The target is a DUF1064 domain-containing protein from Limosilactobacillus vaginalis.

Target sequence: MIYRGNKIELDGMKFDSKVEAQFYQRFIKPSGKRFLFHPSALLYERYKNHGVFMRAKGYTPDFVIQSDSGEWLHIYDVKSSLKPNGMTRDARERIEFYQHQTGNIVELVVPRTYDFKMTILGLSSNSVLDKHAKRDRHGNVKHYKRTGNVQYDHYNVYHSINYDIRDVVGSK

Starting antibody Fv, numbered sequentially along each chain: VH: QVQLLESGAELARPGASVKLSCKASGYTFIRFNLQWVRQRPGQGLEWIGAIFFLLGRIRYSQKFKGKATLTADTSSSTASMQLSSLASEDSAVYYCARSSQLLVYWGQGTSVTVSS VL: DIQMTQSPSSLSASLGGKVTITCKANQDITKLLAWYQHKPGKGPRLLIYYASQLASGISSRFSGSGSGRDYSFSISNLEPEDAATYYCLQVQILPYTFGGGTKLEIK

Predicted starting complex, target first:
């Protein structure tokens, strides 16, 4: 692992964050699957407005996992936390727009030592994901004050990238 | 193994309609997009449109809006394209292809000939 | 729509030789470009994807390169079965668009 400026370099790739490199080392590299690193995608093309060119808008996931034939199996965006203030509103809107434009699912992942959390932005119902009771720093289950209902996070936990996202979103 | 089997050659008169089919096997049909491409005699390949099953949307190239209508029958794993108001310029070989991002698996092509 | 300009439209080459075909996009397609071989009576065959990645089961005599708007495709050590029409395809954004094609003849 080689540091160049403020980025971690490993296997010829310059990672934007420590968690991105951790997800690669723990889950992508051991899988042996083909992948793309930082493959930029367009949300919309460069266009003219009143005779002047306006710039394109894009979204860059962290990894795209490929089958041996080059088909896309997973589109990963790696985060340090699934909490709302861990991602800008602009970043969330780009991901949801990308999903709408392409029909692809972006999998937000948070690496841990032996597994990772995975969630999906923009679901109208979180029933396709597992429920986890929220807990405060003392371990107590959090509730909504008005209703008394348990507060839940919705994410799946995986130990490898061998799952098929189409089983998750297509199960209902 | 993934296979796409297209329907047989069509001979049609100008103004008529034809319906081409593409039967998929070897994979879960609705988990991948199904796209259509054509080649006119002496011309290059042209993208027509696609069914995005997981998105529940159908997208067409602007050139083919009103000309092509894409449908699918999930119970028989069969995609179809209807070509309407046929003209001589619609004579071509029509291909279906499975994709998620790339068009990797293709049918063998269906020849459509429009003559008076 | 993204337009792809492919050149040359045709070319003729000798066995054992090398040919190079180019595609230029009218805007940045960030390496989301594939190369196909097409022979009459068959569906197109994927050769190269993501500008330079060799598809599974494809000979290393085929290669691709490029970024941004400018892309190249080469066949080395030409064999008789390489006679075909070759197309680039941008898969950056819908509608997907093909280059005009290059017909390769082996003499």
């Amino acid at each position: 692992m080689i540091y160049r400026g403020n980025k971690i370099e490993l296997d010829g790739m310059k990672f934007d964050s420590k968690v991105e490199a951790q997800f690669y080392q723990r889950f992508i590299k051991p899988s042996g699957k083909r992948f793309l690193f930082h493959p930029s995608a367009l949300l919309y093309e460069r266009y003219k407005n009143h005779g002047v060119f306006m710039r394109a808008k894009g979204y860059t996931p962290d990894f795209v996992i490929q089958s041996d034939s080059g088909e896309w199996l997973h589109i990963y965006d790696v985060k340090s936390s699934l909490k709302p203030n861990g991602m800008t509103r602009d970043a969330r809107e780009r991901i949801e727009f990308y999903q709408h434009q392409t029909g692809n699912i972006v999998e937000l992942v948070v690496p841990r030592t032996y597994d990772f959390k995975m969630t999906i932005l923009g679901l109208s119902s979180n029933s396709v994901l597992d429920k986890h009771a929220k807990r405060d720093r003392h371990g107590n289950v959090k509730h909504y004050k008005r209703t008394g209902n348990v507060q839940y996070d919705h994410y799946n936990v995986y130990h490898s990238i061998n799952y098929d996202i189409r089983d998750v979103v297509g199960s209902k | 193994q993934v296979q796409l089997l297209e329907s047989g050659a069509e001979l049609a008169r100008p103004g008529a309609s034809v319906k081409l089919s593409c039967k998929a096997s070897g994979y879960t049909f609705i988990r991948f997009n199904l796209q259509w491409v054509r080649q006119r005699p002496g011309q290059g390949l042209e993208w027509i449109g696609a069914i995005f099953f997981l998105l529940g949307r159908i997208r067409y190239s602007q050139k083919f809006k009103g000309k092509a209508t894409l449908t699918a029958d999930t119970s028989s794993s069969t995609a179809s394209m209807q070509l309407s108001s046929l003209a001589s310029e619609d004579s071509a070989v029509y291909y279906c292809a499975r994709s998620s991002q790339l068009l990797v698996y293709w049918g063998q092509g269906t020849s459509v000939t429009v003559s008076s | 729509d993204i337009q792809m300009t492919q050149s040359p439209s045709s070319l003729s080459a000798s066995l054992g030789g090398k040919v190079t075909i180019t595609c230029k996009a009218n805007q940045d397609i960030t390496k989301l470009l594939a190369w196909y071989q097409h022979k009459p009576g068959k569906g197109p065959r994927l050769l190269i994807y993501y500008a330079s990645q060799l598809a599974s089961g494809i000979s290393s005599r085929f290669s691709g390169s490029g970024s941004g708007r400018d892309y190249s495709f080469s066949i080395s050590n030409l064999e008789p079965e390489d006679a075909a029409t070759y197309y680039c395809l941008q898969v950056q954004i819908l509608p997907y668009t093909f280059g005009g094609g290059t017909k390769l003849e082996i003499k």

All structures and outcomes here are computed rather than measured, with each effect judged by comparing predicted interfaces.

## Design 1

What happens with heavy-chain V104Y and light-chain Y50M/S56Y?

Prediction: By the model, this design is much less likely to bind than the start, which remains the current lead. Originally, heavy-chain V104 in CDR-H3 rests against target E71. In CDR-L2, Y50 covers target L36 and P39, while S56 grazes target D68. The variant has no reliable pose, so crowding by the new tyrosines and loss of the ring at 50 are only possibilities.

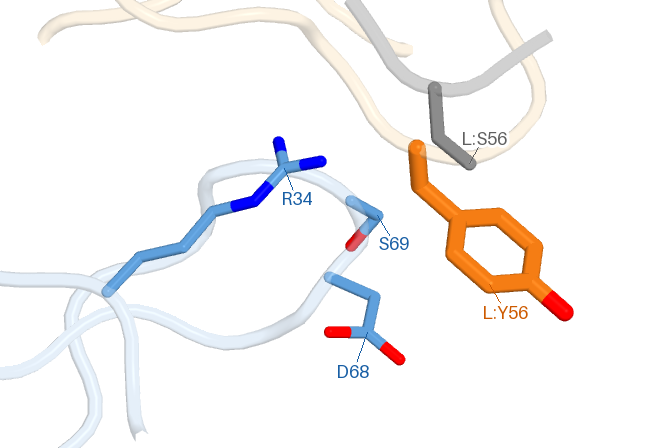
Light-chain S56Y near target R34, D68 and S69, with the old side chain gray, the new one orange and target residues blue. These views use one predicted model apiece and draw its polar contacts as dashes; the text goes by what most predictions agree on, which may be fewer bonds.

## Design 2

How does heavy-chain F32L fare alone?

Prediction: Binding becomes far less likely in the model, and the start stays ahead. This CDR-H1 phenylalanine only brushes target E71 and R166, yet with leucine the complex cannot be placed with confidence. Such light contact does not explain the drop; the ring may support the loop's shape.

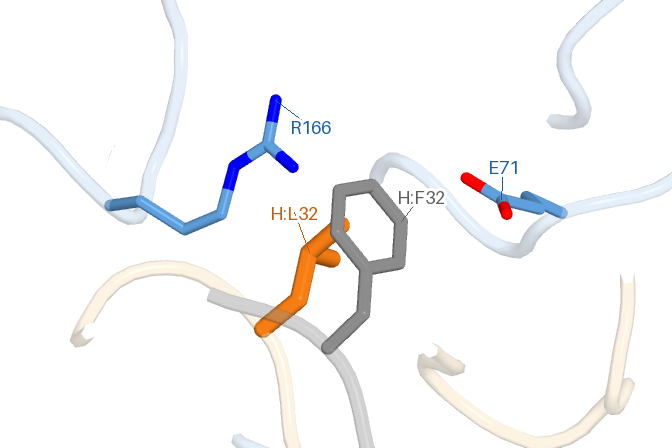
Heavy-chain F32L beside target E71 and R166.

## Design 3

What follows from heavy-chain R98D/Q101I with light-chain Q92F?

Prediction: The model finds this combination much less likely to bind, so it is dropped. In the current lead, heavy-chain R98 forms a salt bridge with target E71, and heavy-chain Q101 lies against target W72. Light-chain Q92 in CDR-L3 touches target A41 and L42 and hydrogen-bonds to the L42 backbone. No dependable pose emerges. Aspartate could repel the glutamate that arginine attracted, though the other edits may contribute.

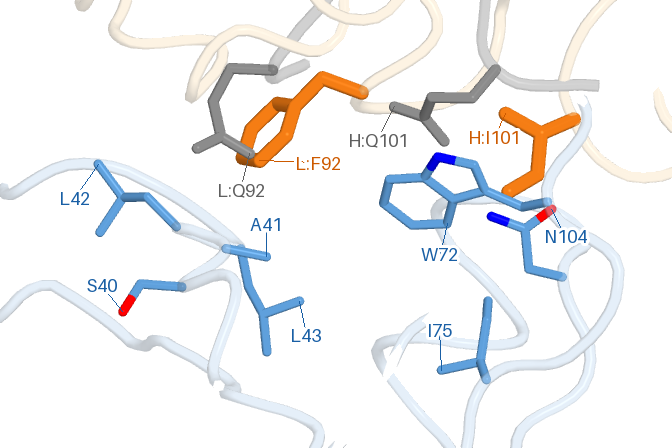
Light-chain Q92F and heavy-chain Q101I with target A41, L42, W72 and N104.

## Design 4

What about heavy-chain S100A with light-chain L32Y/Q92L?

Prediction: This design is more likely to bind, by the model, and becomes the current lead with all three edits. Light-chain L32 in CDR-L1 touched only target W72. Tyrosine keeps that contact, extends over target S40 and A41, and hydrogen-bonds to the target P39 backbone, a suitable job for a ring with a polar tip.

Heavy-chain S100 bonded to the backbone of target W72, and alanine does so through its own backbone, needing no hydroxyl. Light-chain L92 stays against target A41 but gives up L42. Elsewhere, heavy-chain L54 and L55 gain target I105, and light-chain D1 leaves the similarly charged target E45. No single edit can be credited.

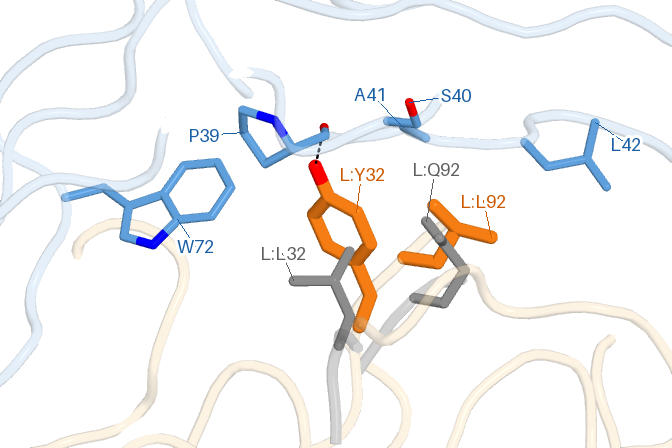
Light-chain L32Y/Q92L with target P39, S40, A41, L42 and W72.

## Design 5

Where do heavy-chain F32L/F52R and light-chain Y50N take the design?

Prediction: Its modelled chance of binding falls sharply, and design 4 remains the current lead. Heavy-chain F52 in CDR-H2 lay against target G103, whereas arginine only skims target I105. Light-chain N50 retains target L36 but loses P39, and heavy-chain L32 just reaches target R166. Heavy-chain L55 loses its packing, and heavy-chain A100 its backbone bond to target W72. Since F32L fared badly alone, it may account for much of this.

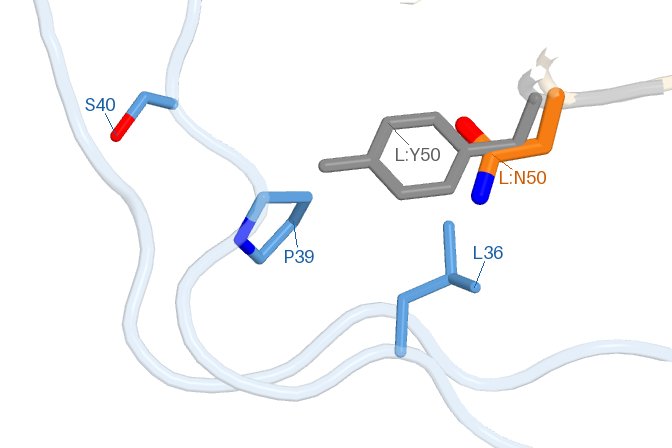
Light-chain Y50N near target L36, P39 and S40.

## Design 6

What comes of heavy-chain R31H/R59K with light-chain L92Y?

Prediction: The result is far less likely to bind in the model and is set aside. In the current lead, heavy-chain R31 leans on target R166 and forms a salt bridge with target D167. Heavy-chain R59 bonds to the target H100 backbone, and light-chain L92 meets target A41. Histidine, shorter and mostly neutral, would be a weak partner for aspartate, but the variant's pose is too uncertain to confirm this.

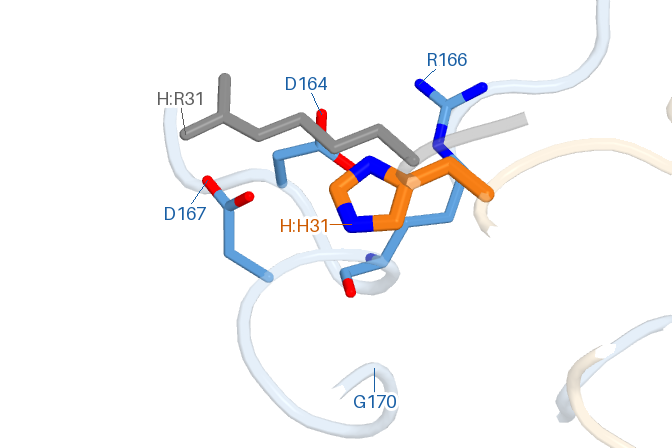
Heavy-chain R31H near target D164, R166 and D167.

## Design 7

What does heavy-chain L54Y do by itself?

Prediction: It makes binding less likely, by the model, so leucine stays. This CDR-H2 leucine sits against target I105, R166 and V169. Tyrosine keeps I105 and V169 but loses R166. Heavy-chain L55 also slips off target I105, and light-chain L94 off target T102, suggesting that the rigid ring disturbs the fit beyond its own site.

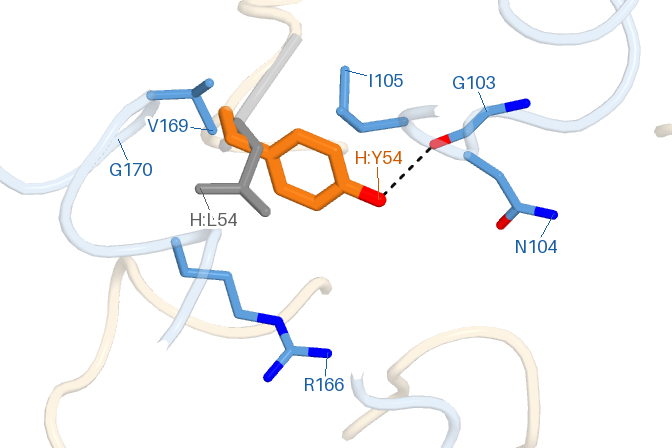
Heavy-chain L54Y among target I105, R166 and V169.

## Design 8

How do heavy-chain S99A/V104L and light-chain T30R perform?

Prediction: The model rates binding as much less likely, and none is kept. Beforehand, heavy-chain S99 grazes target E71, heavy-chain V104 presses against it, and light-chain T30 bonds to the target S40 backbone. Afterwards the pose is unresolved. As in design 1, position 104 grows, which might crowd E71, but neither design tests that alone.

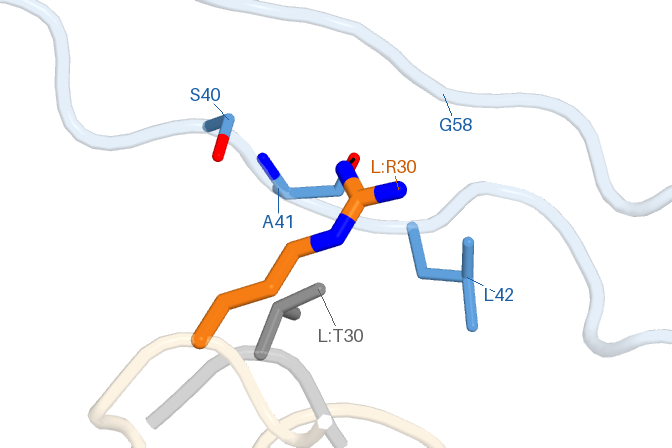
Light-chain T30R beside target S40, A41 and L42.

## Design 9

What is the effect of heavy-chain R31K/L54R with light-chain Y49H?

Prediction: This design is about as likely to bind as the current lead, by the model, and does not replace it. Heavy-chain K31 preserves arginine's contacts with target R166 and D167 and adds a salt bridge to target D164. Heavy-chain R54 gives up target I105, keeps R166 and V169, and bonds to the R166 backbone. In the light-chain framework, H49 still touches target G70 but lacks tyrosine's hydrogen bond to target R34. Gains and losses may cancel.

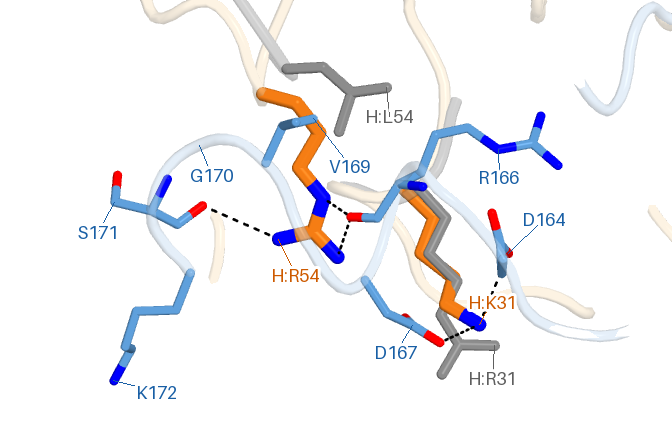
Heavy-chain R31K/L54R near target D164, R166, D167 and V169.

## Design 10

What results from heavy-chain A100G/Y105A with light-chain Q27Y?

Prediction: Modelled binding is far less likely, leaving the current lead unchanged. There, heavy-chain A100 pairs with the target W72 backbone, heavy-chain Y105 lies against target E71, and light-chain Q27 meets target E45. The variant yields no trustworthy pose. Glycine could loosen CDR-H3 while alanine removes a broad packing surface, although the edits cannot be separated.

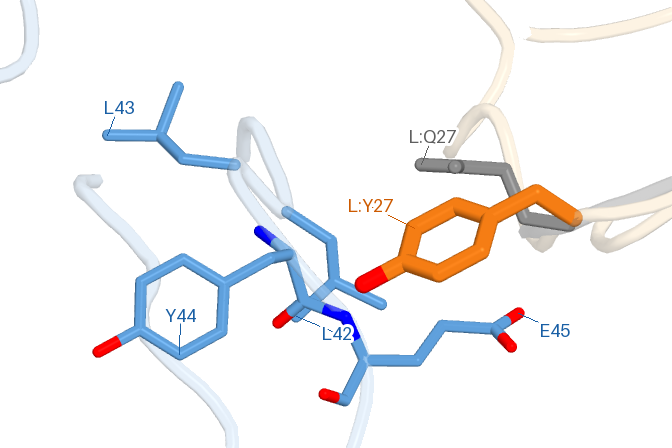
Light-chain Q27Y, overlaid on the earlier design's pose, near target L42, Y44 and E45.

## Design 11

How about heavy-chain L54V/R98Y with light-chain Y32L?

Prediction: By the model, this version is less likely to bind, and it is not carried forward. Heavy-chain V54 holds target I105 and V169 but loses R166. Heavy-chain Y98 makes no consistent contact where arginine paired with target E71. Light-chain L32 retreats to target W72 alone, abandoning P39, S40 and A41. Any of these losses could matter.

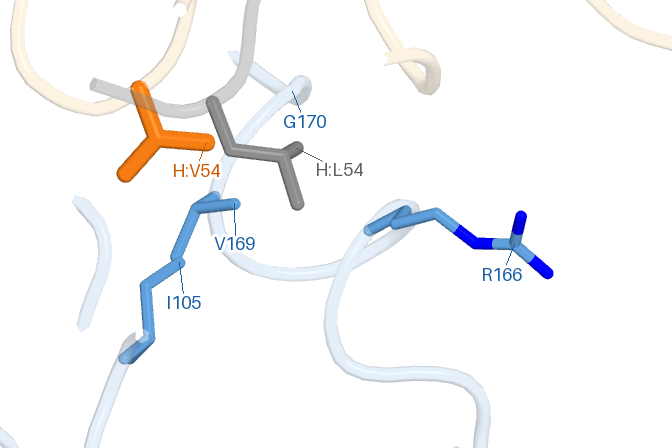
Heavy-chain L54V among target I105, R166 and V169.

## Design 12

What difference does light-chain A55V make?

Prediction: The modelled likelihood of binding is essentially unchanged, and design 4 remains the current lead. Alanine in CDR-L2 has no lasting contact. The larger valine reaches target S69, and light-chain S56 gains a backbone bond with target D68. Extra contact at this polar edge apparently adds little.

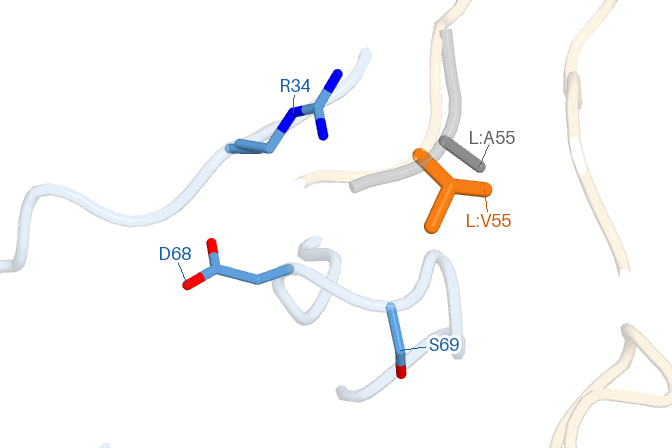
Light-chain A55V near target R34, D68 and S69.

## Design 13

What happens with heavy-chain L34I/R57Y and light-chain T30Q?

Prediction: Binding is more likely in the model, and all three edits enter the new current lead. Light-chain T30 bonded only to the target S40 backbone. The longer glutamine bonds to S40, lies across target A41 and L42, and reaches the L42 backbone with another hydrogen bond. Its amide suits an exposed strand edge.

Heavy-chain R57 in CDR-H2 hydrogen-bonded to target H100; tyrosine packs against that histidine and bonds to its backbone. Heavy-chain position 34 makes no regular target contact with either side chain. Elsewhere, heavy-chain Q101 gains target N104, while light-chain Y50 loses target P39. The gain belongs to the combination.

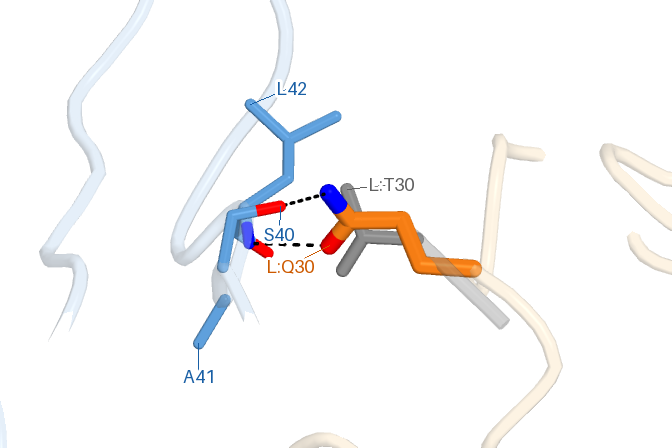
Light-chain T30Q beside target S40, A41 and L42.

## Design 14

What does heavy-chain F52I do alone?

Prediction: The edit makes the design more likely to bind, by the model, and is kept. Isoleucine rests against target G103 just as phenylalanine did, so the visible changes lie nearby. New hydrogen bonds link heavy-chain T28 to target D164, heavy-chain R31 to target H74, and heavy-chain N33 to the target G103 backbone. Heavy-chain R31 and L54 release target R166, and L55 releases G103. The smaller side chain may let the loops settle differently.

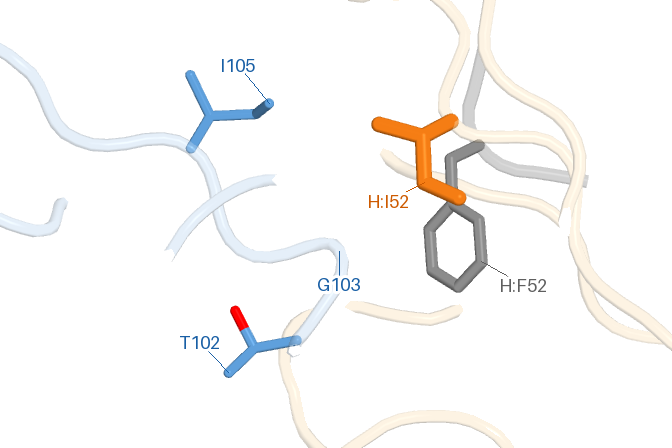
Heavy-chain F52I near target T102, G103 and I105.

## The overall best

Design 14 is predicted to be far more likely to bind than the start, with a confidently modelled interface. It carries heavy-chain L34I/F52I/R57Y/S100A and light-chain T30Q/L32Y/Q92L.

Final sequence: VH: QVQLLESGAELARPGASVKLSCKASGYTFIRFNIQWVRQRPGQGLEWIGAIIFLLGYIRYSQKFKGKATLTADTSSSTASMQLSSLASEDSAVYYCARSAQLLVYWGQGTSVTVSS VL: DIQMTQSPSSLSASLGGKVTITCKANQDIQKYLAWYQHKPGKGPRLLIYYASQLASGISSRFSGSGSGRDYSFSISNLEPEDAATYYCLQVLILPYTFGGGTKLEIK

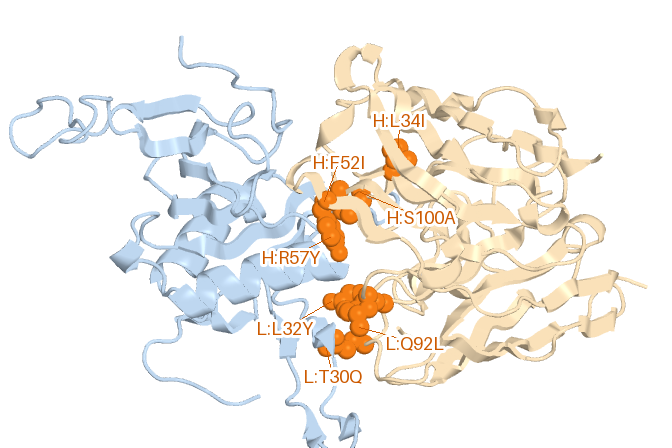
The final complex, with the target pale blue, the binder pale orange and side chains that differ from the start as orange spheres.

## What this target wants

Around target E71 and W72, the predictions favor a positive charge at heavy-chain 98, a backbone bond from heavy-chain A100, and packing from heavy-chain V104 and Y105. Along target P39 to L42, they favor side chains that both pack and hydrogen-bond, such as light-chain Q30 and Y32.

Near target G103 and I105, they favor aliphatic residues at heavy-chain 52, 54 and 55, with heavy-chain Y57 against target H100. Heavy-chain 31 appears suited to a long, basic side chain near target H74 and D164.

The clearest edits to avoid are heavy-chain F32L and L54Y, each tested alone. The predictions also caution against removing the charge at heavy-chain 98, enlarging heavy-chain 104 or replacing light-chain Y50, though that evidence comes only from combined edits.